Lecture Notes: Designing a Minibinder Against SarZ

The target was the HTH-type transcriptional regulator SarZ from bacteria.

Target sequence: MSTHYQGNTTEQTALDLYIKLSRASDALSSRINQHLKEVNLTISQFGVLEALYHLGSLHQNQLAEKILKSGGNMTMVIDNLVKRNLVCRERDETDRRFVTVHLTEAGQELIEAIFPRHVQTVVEEVSVLTLDEQIQLAALCRKIGLSQDV

Starting binder, 92 residues: MSKEELIERILKALKRQDAQEAFELMRELYRRFGEEGLRDLKKARLEARDELMEEYRRAGPEDSDRAFRRAFDFSYLYYALVFLVKKEAAQQ

Backbone model:
């Protein structure tokens, strides 16, 4: 870090933090992706299954808006999951303008089988940090997240 | 502390994303009440998750993402900690 340009020092430190935080997040996601390949799931497919598992059935447009933020074709992602009998679509009984996506029994069994390994993978990946470092990093990430809410 | 009071404190810790407090309270619940305790927690957790999803549905555009993530993170932490509590107990 150069000492002869104070404004750029603050900017350089902030950008370095952003890059490193992004790289750490990508590394964790990449490790999780390797385990997903064992069950023939993409990240987008897993994200849909996870959302349905945790939140219950959702409209297809909600999944598109909240899960595939950077693009991608939610119809294609869900079509592939339907072909594998992991989800199904139904026209919403109360408002037929909406399509509701549900986990099937097979989809629920698959996500439940994956979830313990997912948790263990996260534990293993962050174990390079001491417990105190993990607690501290989580608090710092929360501090940034609360200031950027909205 | 009654079972109901313990469950209420677990749900509050989960809503705050206080993983350490939620884990210790879930361990206590499992130690004292076993699978029945976890079954009762599961029911209460579903009600709390549904309330958070109602907040999401009522949120304006500027709060929508945060409300959605709050509901997701609540459920994710619950399932992760149940898994860890049961794993710890099985190793003893």
């Amino acid at each position: 870090m150069s000492t002869h340009y104070q404004g750029n020092t603050t900017e350089q430190t902030a950008l370095d933090l952003y890059i490193k935080l992004s790289r750490a997040s990508d590394a964790l996601s990449s490790r999780i992706n390797q385990h997903l390949k064992e069950v023939n799931l993409t990240i987008s497919q897993f994200g849909v299954l996870e959302a349905l598992y945790h939140l219950g059935s959702l409209h297809q447009n909600q999944l598109a808006e909240k899960i595939l933020k950077s693009g991608g074709n939610m119809t294609m992602v869900i079509d592939n999951l339907v072909k594998r009998n992991l989800v199904c679509r139904e026209r919403d009984e109360t408002d037929r303008r909406f399509v509701t996506v549900h986990l099937t029994e097979a989809g629920q069994e698959l996500i439940e089988a994956i979830f313990p390994r997912h948790v263990q993978t996260v534990v293993e990946e962050v174990s390079v940090l001491t417990l105190d470092e993990q607690i501290q990093l989580a608090a710092l990430c929360r501090k940034i997240g609360l200031s950027q809410d909205v | 502390m009654s079972k109901e009071e313990l469950i209420e404190r677990i749900l509050k810790a989960l809503k705050r994303q206080d993983a350490q407090e939620a884990f210790e309270l879930m361990r206590e619940l499992y130690r004292r009440f076993g699978e029945e305790g976890l079954r009762d927690l599961k029911k209460a957790r579903l009600e709390a998750r549904d309330e958070l999803m109602e907040e999401y549905r009522r949120a304006g555009p500027e709060d929508s993402d945060r409300a959605f993530r709050r509901a997701f993170d609540f459920s994710y932490l619950y399932y992760a900690l149940v898994f860890l509590v049961k794993k710890e107990a099985a190793q003893q």

Every structure, and every gain, loss or neutral effect below, is a computational estimate, not a laboratory measurement.

Trial 1. The starting design was the first incumbent. The mutation was A to K at position 80, in the binder's helix 4, where A80 made only slight contact with the target's F115 and V119. With K80 in place, the binder was predicted to underperform the incumbent, which stayed unchanged. K80 touched the same two residues just as lightly. Elsewhere, the binder's Y56 gained a hydrogen bond to the target's Q62, while F72 lost its packing against A51. A likely reason is that a charged side chain gained little beside two nonpolar ones.

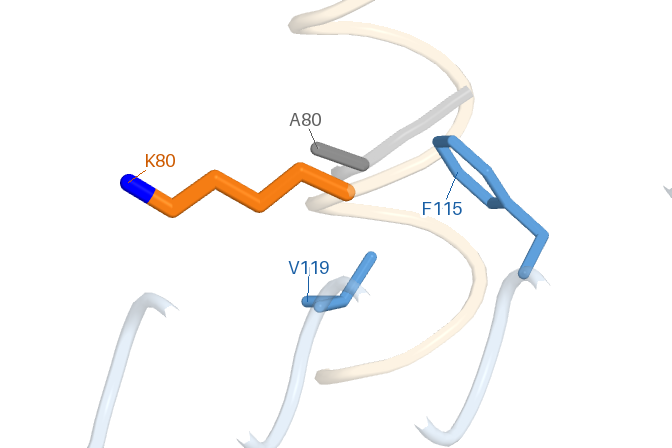
A to K at position 80, near the target's F115 and V119, with the old side chain in gray, the new one in orange and the target's residues in blue. Only one of the repeated predictions is pictured each time, with dashes for its possible hydrogen bonds; a bond that most other predictions lack is treated as absent in the text.

Trial 2. The mutation was Y to R at position 56, in helix 3. Y56 had packed its ring against the target's K66. The predicted affinity with R56 trailed that of the incumbent by a wide margin, so Y56 was kept. R56 lost the packing on K66 and made only a light contact with the target's Q62. Both R56 and K66 carry positive charge, so repulsion probably contributed.

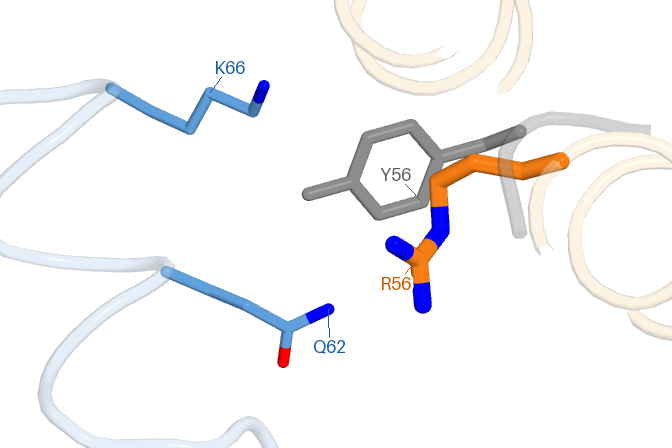
Y to R at position 56, with the target's Q62 and K66.

Trial 3. Two helix 4 mutations came together: R to N at position 66 and L to G at position 84. R66 had lightly touched the target's D149, and L84 had packed against V119. Once both were made, the binder was predicted to grip the target more loosely than the incumbent did, and neither was carried forward. N66 brushed L146 instead, and G84 had no steady contact. The binder's R69 also no longer sat close to the target's K69, a pairing of like charges. The lost nonpolar contact with V119 may have mattered, but the trial did not separate the two mutations.

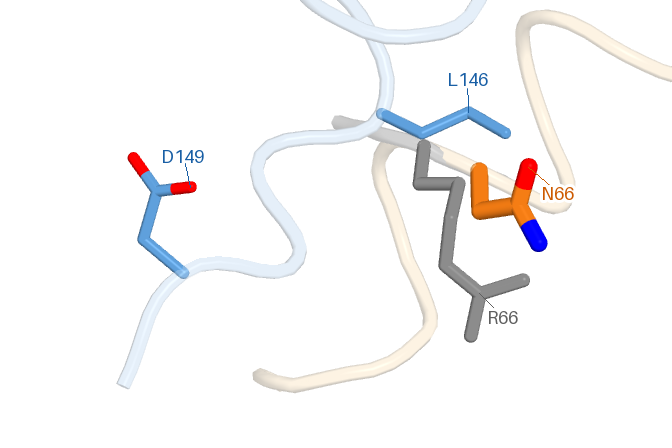
R to N at position 66, with the target's L146 and D149.

Trial 4. The mutation was E to R at position 62, near the start of helix 4. E62 had no steady contact with the target. Here the swap was predicted to keep binding about steady, and the incumbent was retained. R62 made no steady contact either, although the binder's A80 now packed on the target's F115. Reversing a charge probably mattered little at a position that did not engage the target.

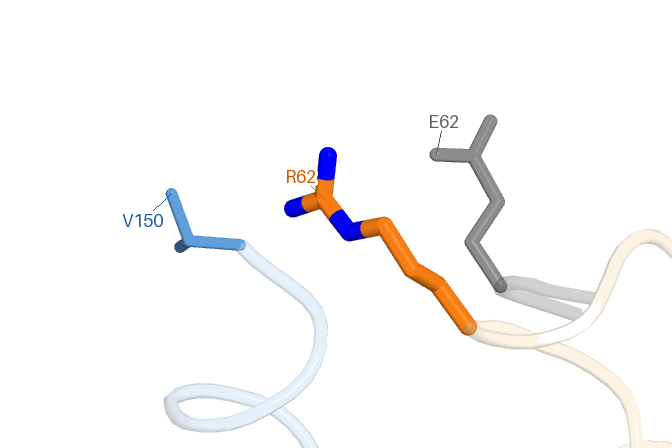
E to R at position 62, with the target's V150.

Trial 5. Two more helix 4 mutations were paired: F to L at position 68 and S to T at position 75. F68 had packed on the target's L55 and K66. S75 had packed on H54 and hydrogen-bonded to both its backbone and its side chain. With both mutations in place, the binder was predicted to fall far short of the incumbent, which remained in use. The model gave no reliable placement for the new residues, so their contacts could not explain the drop, and the pair could not be split.

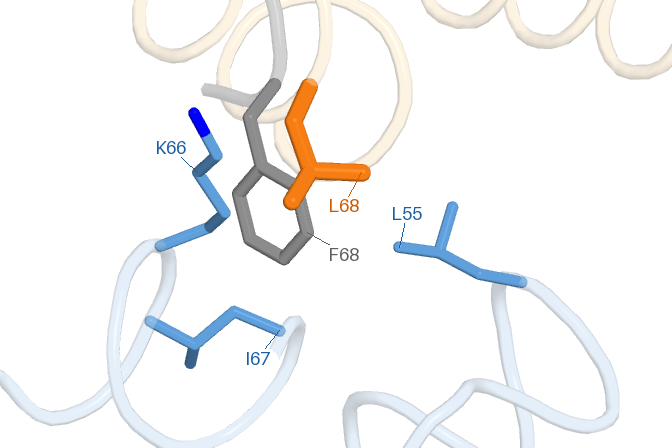
F to L at position 68, with the target's L55, K66 and I67.

Trial 6. This trial combined Q to E at position 17, in a loop, with F to Y at position 83, in helix 4. Q17 had lightly touched the target's R142, and F83 had packed on P116 and V119. The predicted affinity of the pair exceeded that of the incumbent, so both mutations were carried forward. E17 still touched R142 only lightly, but the backbone of the binder's R16 now hydrogen-bonded to R142. Y83 kept its earlier packing and added F115, which A80 also packed against. R69 no longer sat close to the target's K69. Opposite charges at E17 and R142 may have helped, though the credit belongs to the pair.

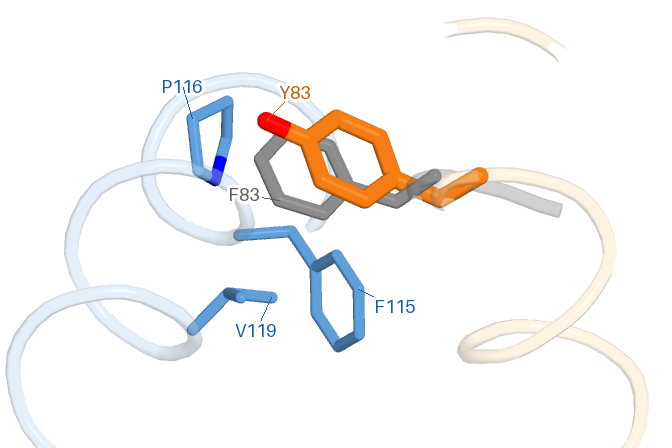
F to Y at position 83, with the target's F115, P116 and V119.

Trial 7. The mutation was Y to H at position 79, in helix 4. In the new incumbent, Y79 packed on the target's Y53 and F115. Once H79 was in place, the binder was predicted to grip the target more tightly than the incumbent did, and H79 was carried forward. It packed on Y53, H54 and F115 and hydrogen-bonded to H54. Around it, F68 exchanged packing on L58 for packing on I67, and L84 packed on V119. S75 lost its bond to the H54 side chain, and Y83 lost its contact with F115. Histidine probably suited this spot because it is both aromatic and polar.

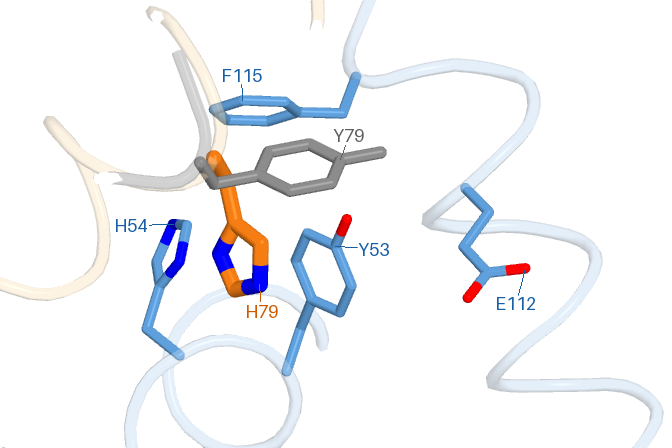
Y to H at position 79, with the target's Y53, H54, E112 and F115.

Trial 8. Two mutations near the end of helix 4 were combined: L to F at position 84 and K to R at position 87. L84 packed on the target's V119, while K87 lightly touched Q120. Here the pair was predicted to leave binding about level, and the incumbent stayed. F84 packed on both V119 and V123, and R87 still only brushed Q120. Meanwhile, the binder's Y83 lost its packing on V119, which may have offset the added nonpolar contact.

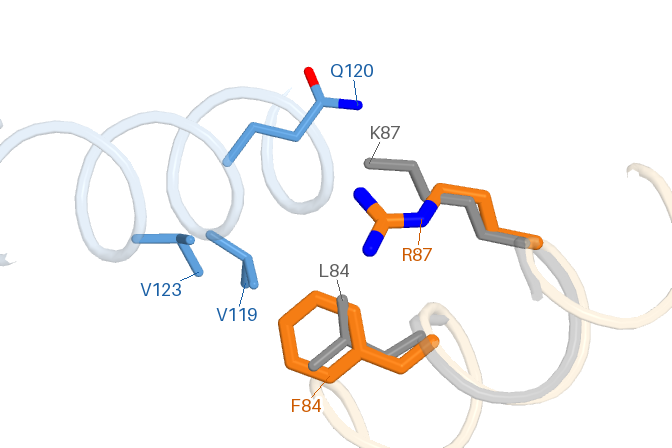
L to F at position 84 and K to R at position 87, with the target's V119, Q120 and V123.

Trial 9. The mutations were S to Y at position 75 and A to E at position 80, both in helix 4. S75 packed on the target's H54 and hydrogen-bonded to its backbone, and A80 packed on F115. With both in place, the binder was predicted to underperform the incumbent severely, so neither was kept. Y75 still packed on H54 but lost the hydrogen bond, and E80 packed on V119 instead of F115. The binder's R49 lost its bond to the backbone of L55, and L84 lost its packing on V119. Fewer hydrogen bonds probably hurt, but the two mutations were not tested apart.

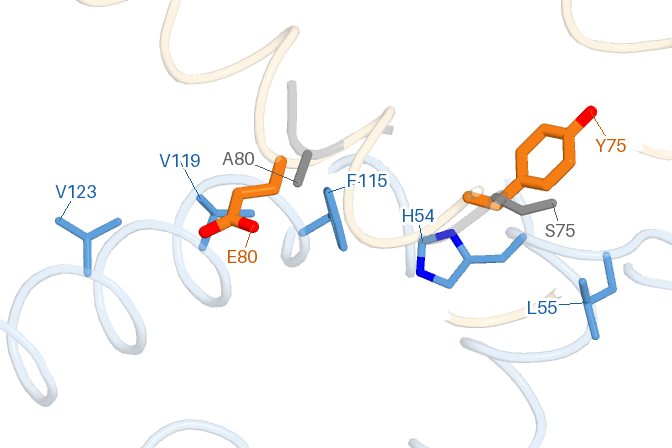
S to Y at position 75 and A to E at position 80, with the target's H54, L55, F115, V119 and V123.

Trial 10. The mutation was M to I at position 53, in helix 3. M53 packed on the target's L55. The predicted affinity with I53 trailed that of the incumbent by a wide margin, and M53 was retained. Yet I53 packed on L55 as well, and no other contact changed. Both side chains are nonpolar, so the contacts gave no explanation for so large a loss.

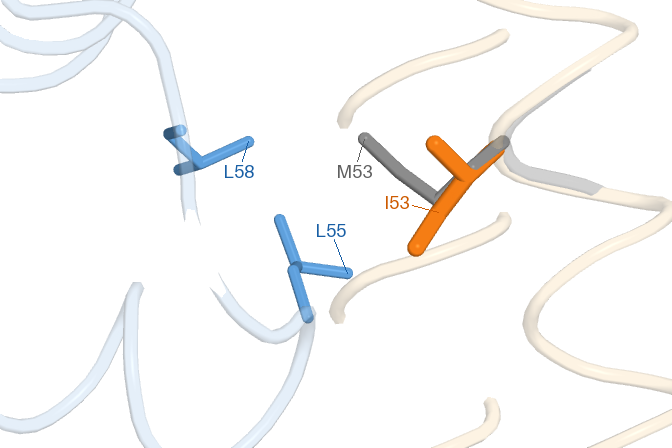
M to I at position 53, with the target's L55 and L58.

Trial 11. Two helix 4 mutations were paired: F to Y at position 72 and L to M at position 84. F72 packed on the target's E50, A51, H54 and L55, and L84 packed on V119. Once both were made, the binder was predicted to grip the target about as tightly as the incumbent did, which therefore stayed. Y72 kept all of that packing and added a hydrogen bond to E50, while M84 only lightly touched V119 and V123. The gain at one position may have balanced the weaker contact at the other.

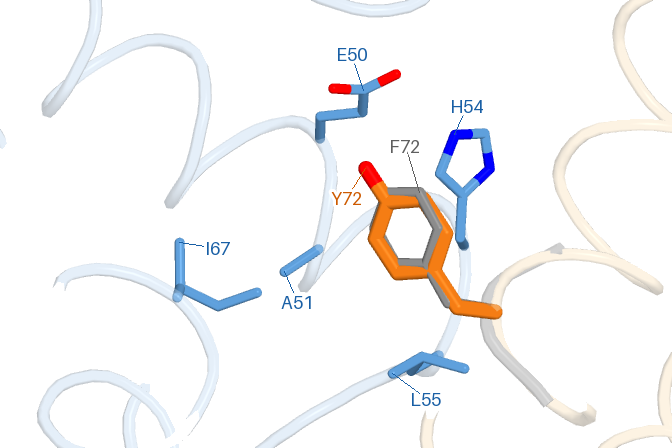
F to Y at position 72, with the target's E50, A51, H54, L55 and I67.

Trial 12. The mutations were Y to L at position 76 and H to N at position 79, both in helix 4. Y76 packed on the target's H54, F115 and H118 and hydrogen-bonded to H118. H79 packed on Y53, H54 and F115 and hydrogen-bonded to H54. Here the pair was predicted to lower binding, and the incumbent was unchanged. L76 lost both contacts with H118, whereas N79 kept every listed contact of H79. The binder's Q20 also packed on I135. Leucine cannot hydrogen-bond through its side chain, a likely part of the loss, though N79 may have contributed.

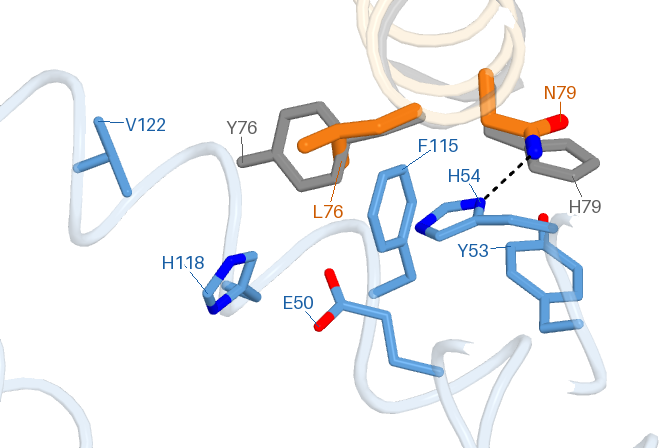
Y to L at position 76 and H to N at position 79, with the target's E50, Y53, H54, F115, H118 and V122.

Trial 13. The mutations were A to R at position 71 and A to M at position 80, in helix 4. A71 lightly touched the target's L55, and A80 packed on F115. With both in place, the binder was predicted to fall well behind the incumbent, and both were dropped. R71 packed on L55 and hydrogen-bonded to its backbone, while M80 still packed on F115. S75 gained a bond to the H54 side chain, but R49 lost its packing on L55 and its bonds to the backbones of H54 and L55. The larger R71 may have displaced R49, although M80 was not tested alone.

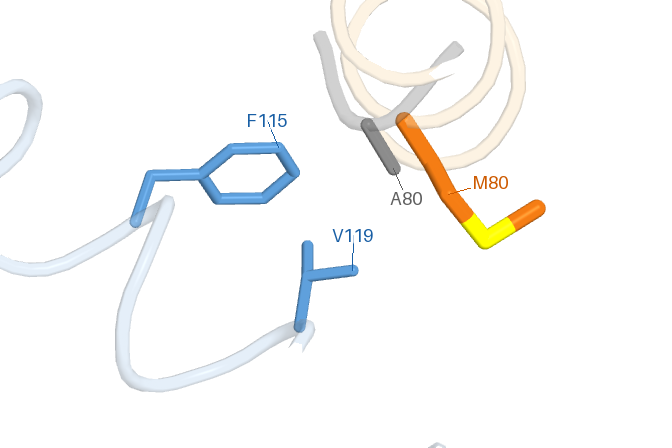
A to M at position 80, with the target's F115 and V119.

Trial 14. The mutation was Y to R at position 83, in helix 4. Y83 packed on the target's P116 and V119. The predicted affinity with R83 trailed that of the incumbent, so Y83 stayed. R83 kept the packing on P116 but lost V119. A charged side chain was probably a poorer partner for this nonpolar patch than an aromatic one.

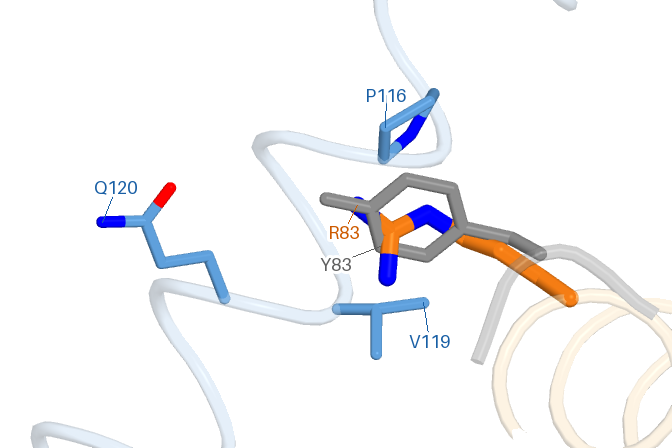
Y to R at position 83, with the target's P116, V119 and Q120.

Trial 15. The mutation was R to E at position 66, in helix 4. In the incumbent, R66 formed a salt bridge with the target's D149. Once E66 was in place, the binder was predicted to grip the target about as tightly as before, and the incumbent was kept. E66 made no steady contact. The salt bridge therefore seemed to contribute little to predicted affinity.

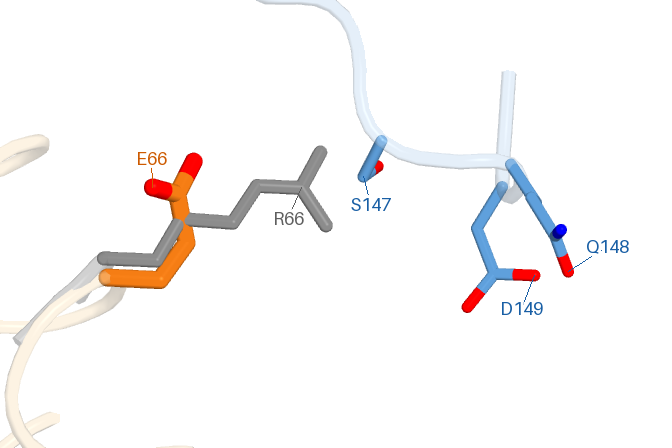
R to E at position 66, with the target's S147, Q148 and D149.

Trial 16. The last pair was R to L at position 70 and A to W at position 71, in helix 4. R70 lightly touched the target's D149, and A71 lightly touched L55. Here the pair was predicted to lower binding greatly, and neither was carried forward. L70 had no steady contact. W71 packed on L55 and hydrogen-bonded to the backbone of H54, but R49 lost its bond to the backbone of L55, F72 lost its packing on L55, and R66 lost its salt bridge with D149. The bulk of W71 may have disturbed its neighbors, though L70 was not ruled out.

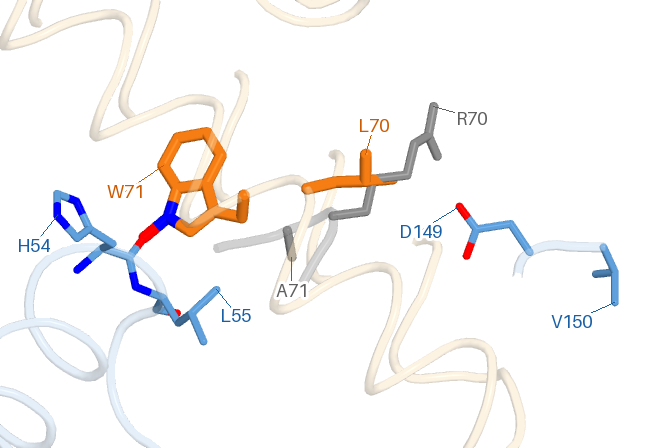
R to L at position 70 and A to W at position 71, with the target's H54, L55, D149 and V150.

The overall best was the incumbent left by trial 7, carrying Q17E, F83Y and Y79H. It was predicted to bind far better than the starting design.

Final binder: MSKEELIERILKALKREDAQEAFELMRELYRRFGEEGLRDLKKARLEARDELMEEYRRAGPEDSDRAFRRAFDFSYLYHALVYLVKKEAAQQ

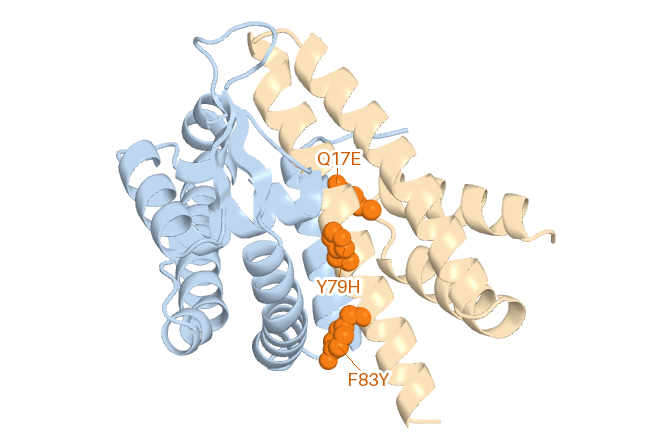
The whole final complex, with the target in pale blue, the binder in pale orange and the side chains that differ from the start as orange spheres.

What this target wants from a binder, as far as the predictions go, is a mostly nonpolar and aromatic helix 4 supported by a few residues of helix 3. On helix 3, they favored M at position 53 over I and Y at position 56 over R, which would face the target's positive K66. R49 is worth protecting, since its bonds to the backbones of H54 and L55 were weakened or lost in three pairs that fared far worse.

On helix 4, position 79 favored H, which combined packing with a hydrogen bond to H54. Position 83 favored an aromatic residue: Y arrived in a winning pair, and R did worse. Position 72 tolerated F or Y in a pair. Y76, F68 and S75 look worth keeping, but their replacements were tested only in pairs. At position 84, nonpolar L, F and M all appeared in designs of similar predicted strength, while G appeared in a weaker one.

The predictions advise against K at position 80, and the pairs containing E or M there also did worse, so a small A is the safer choice. Large residues at position 71 came only in pairs that did far worse. Positions 62 and 66 tolerated a reversed charge, which leaves them freer for other design needs.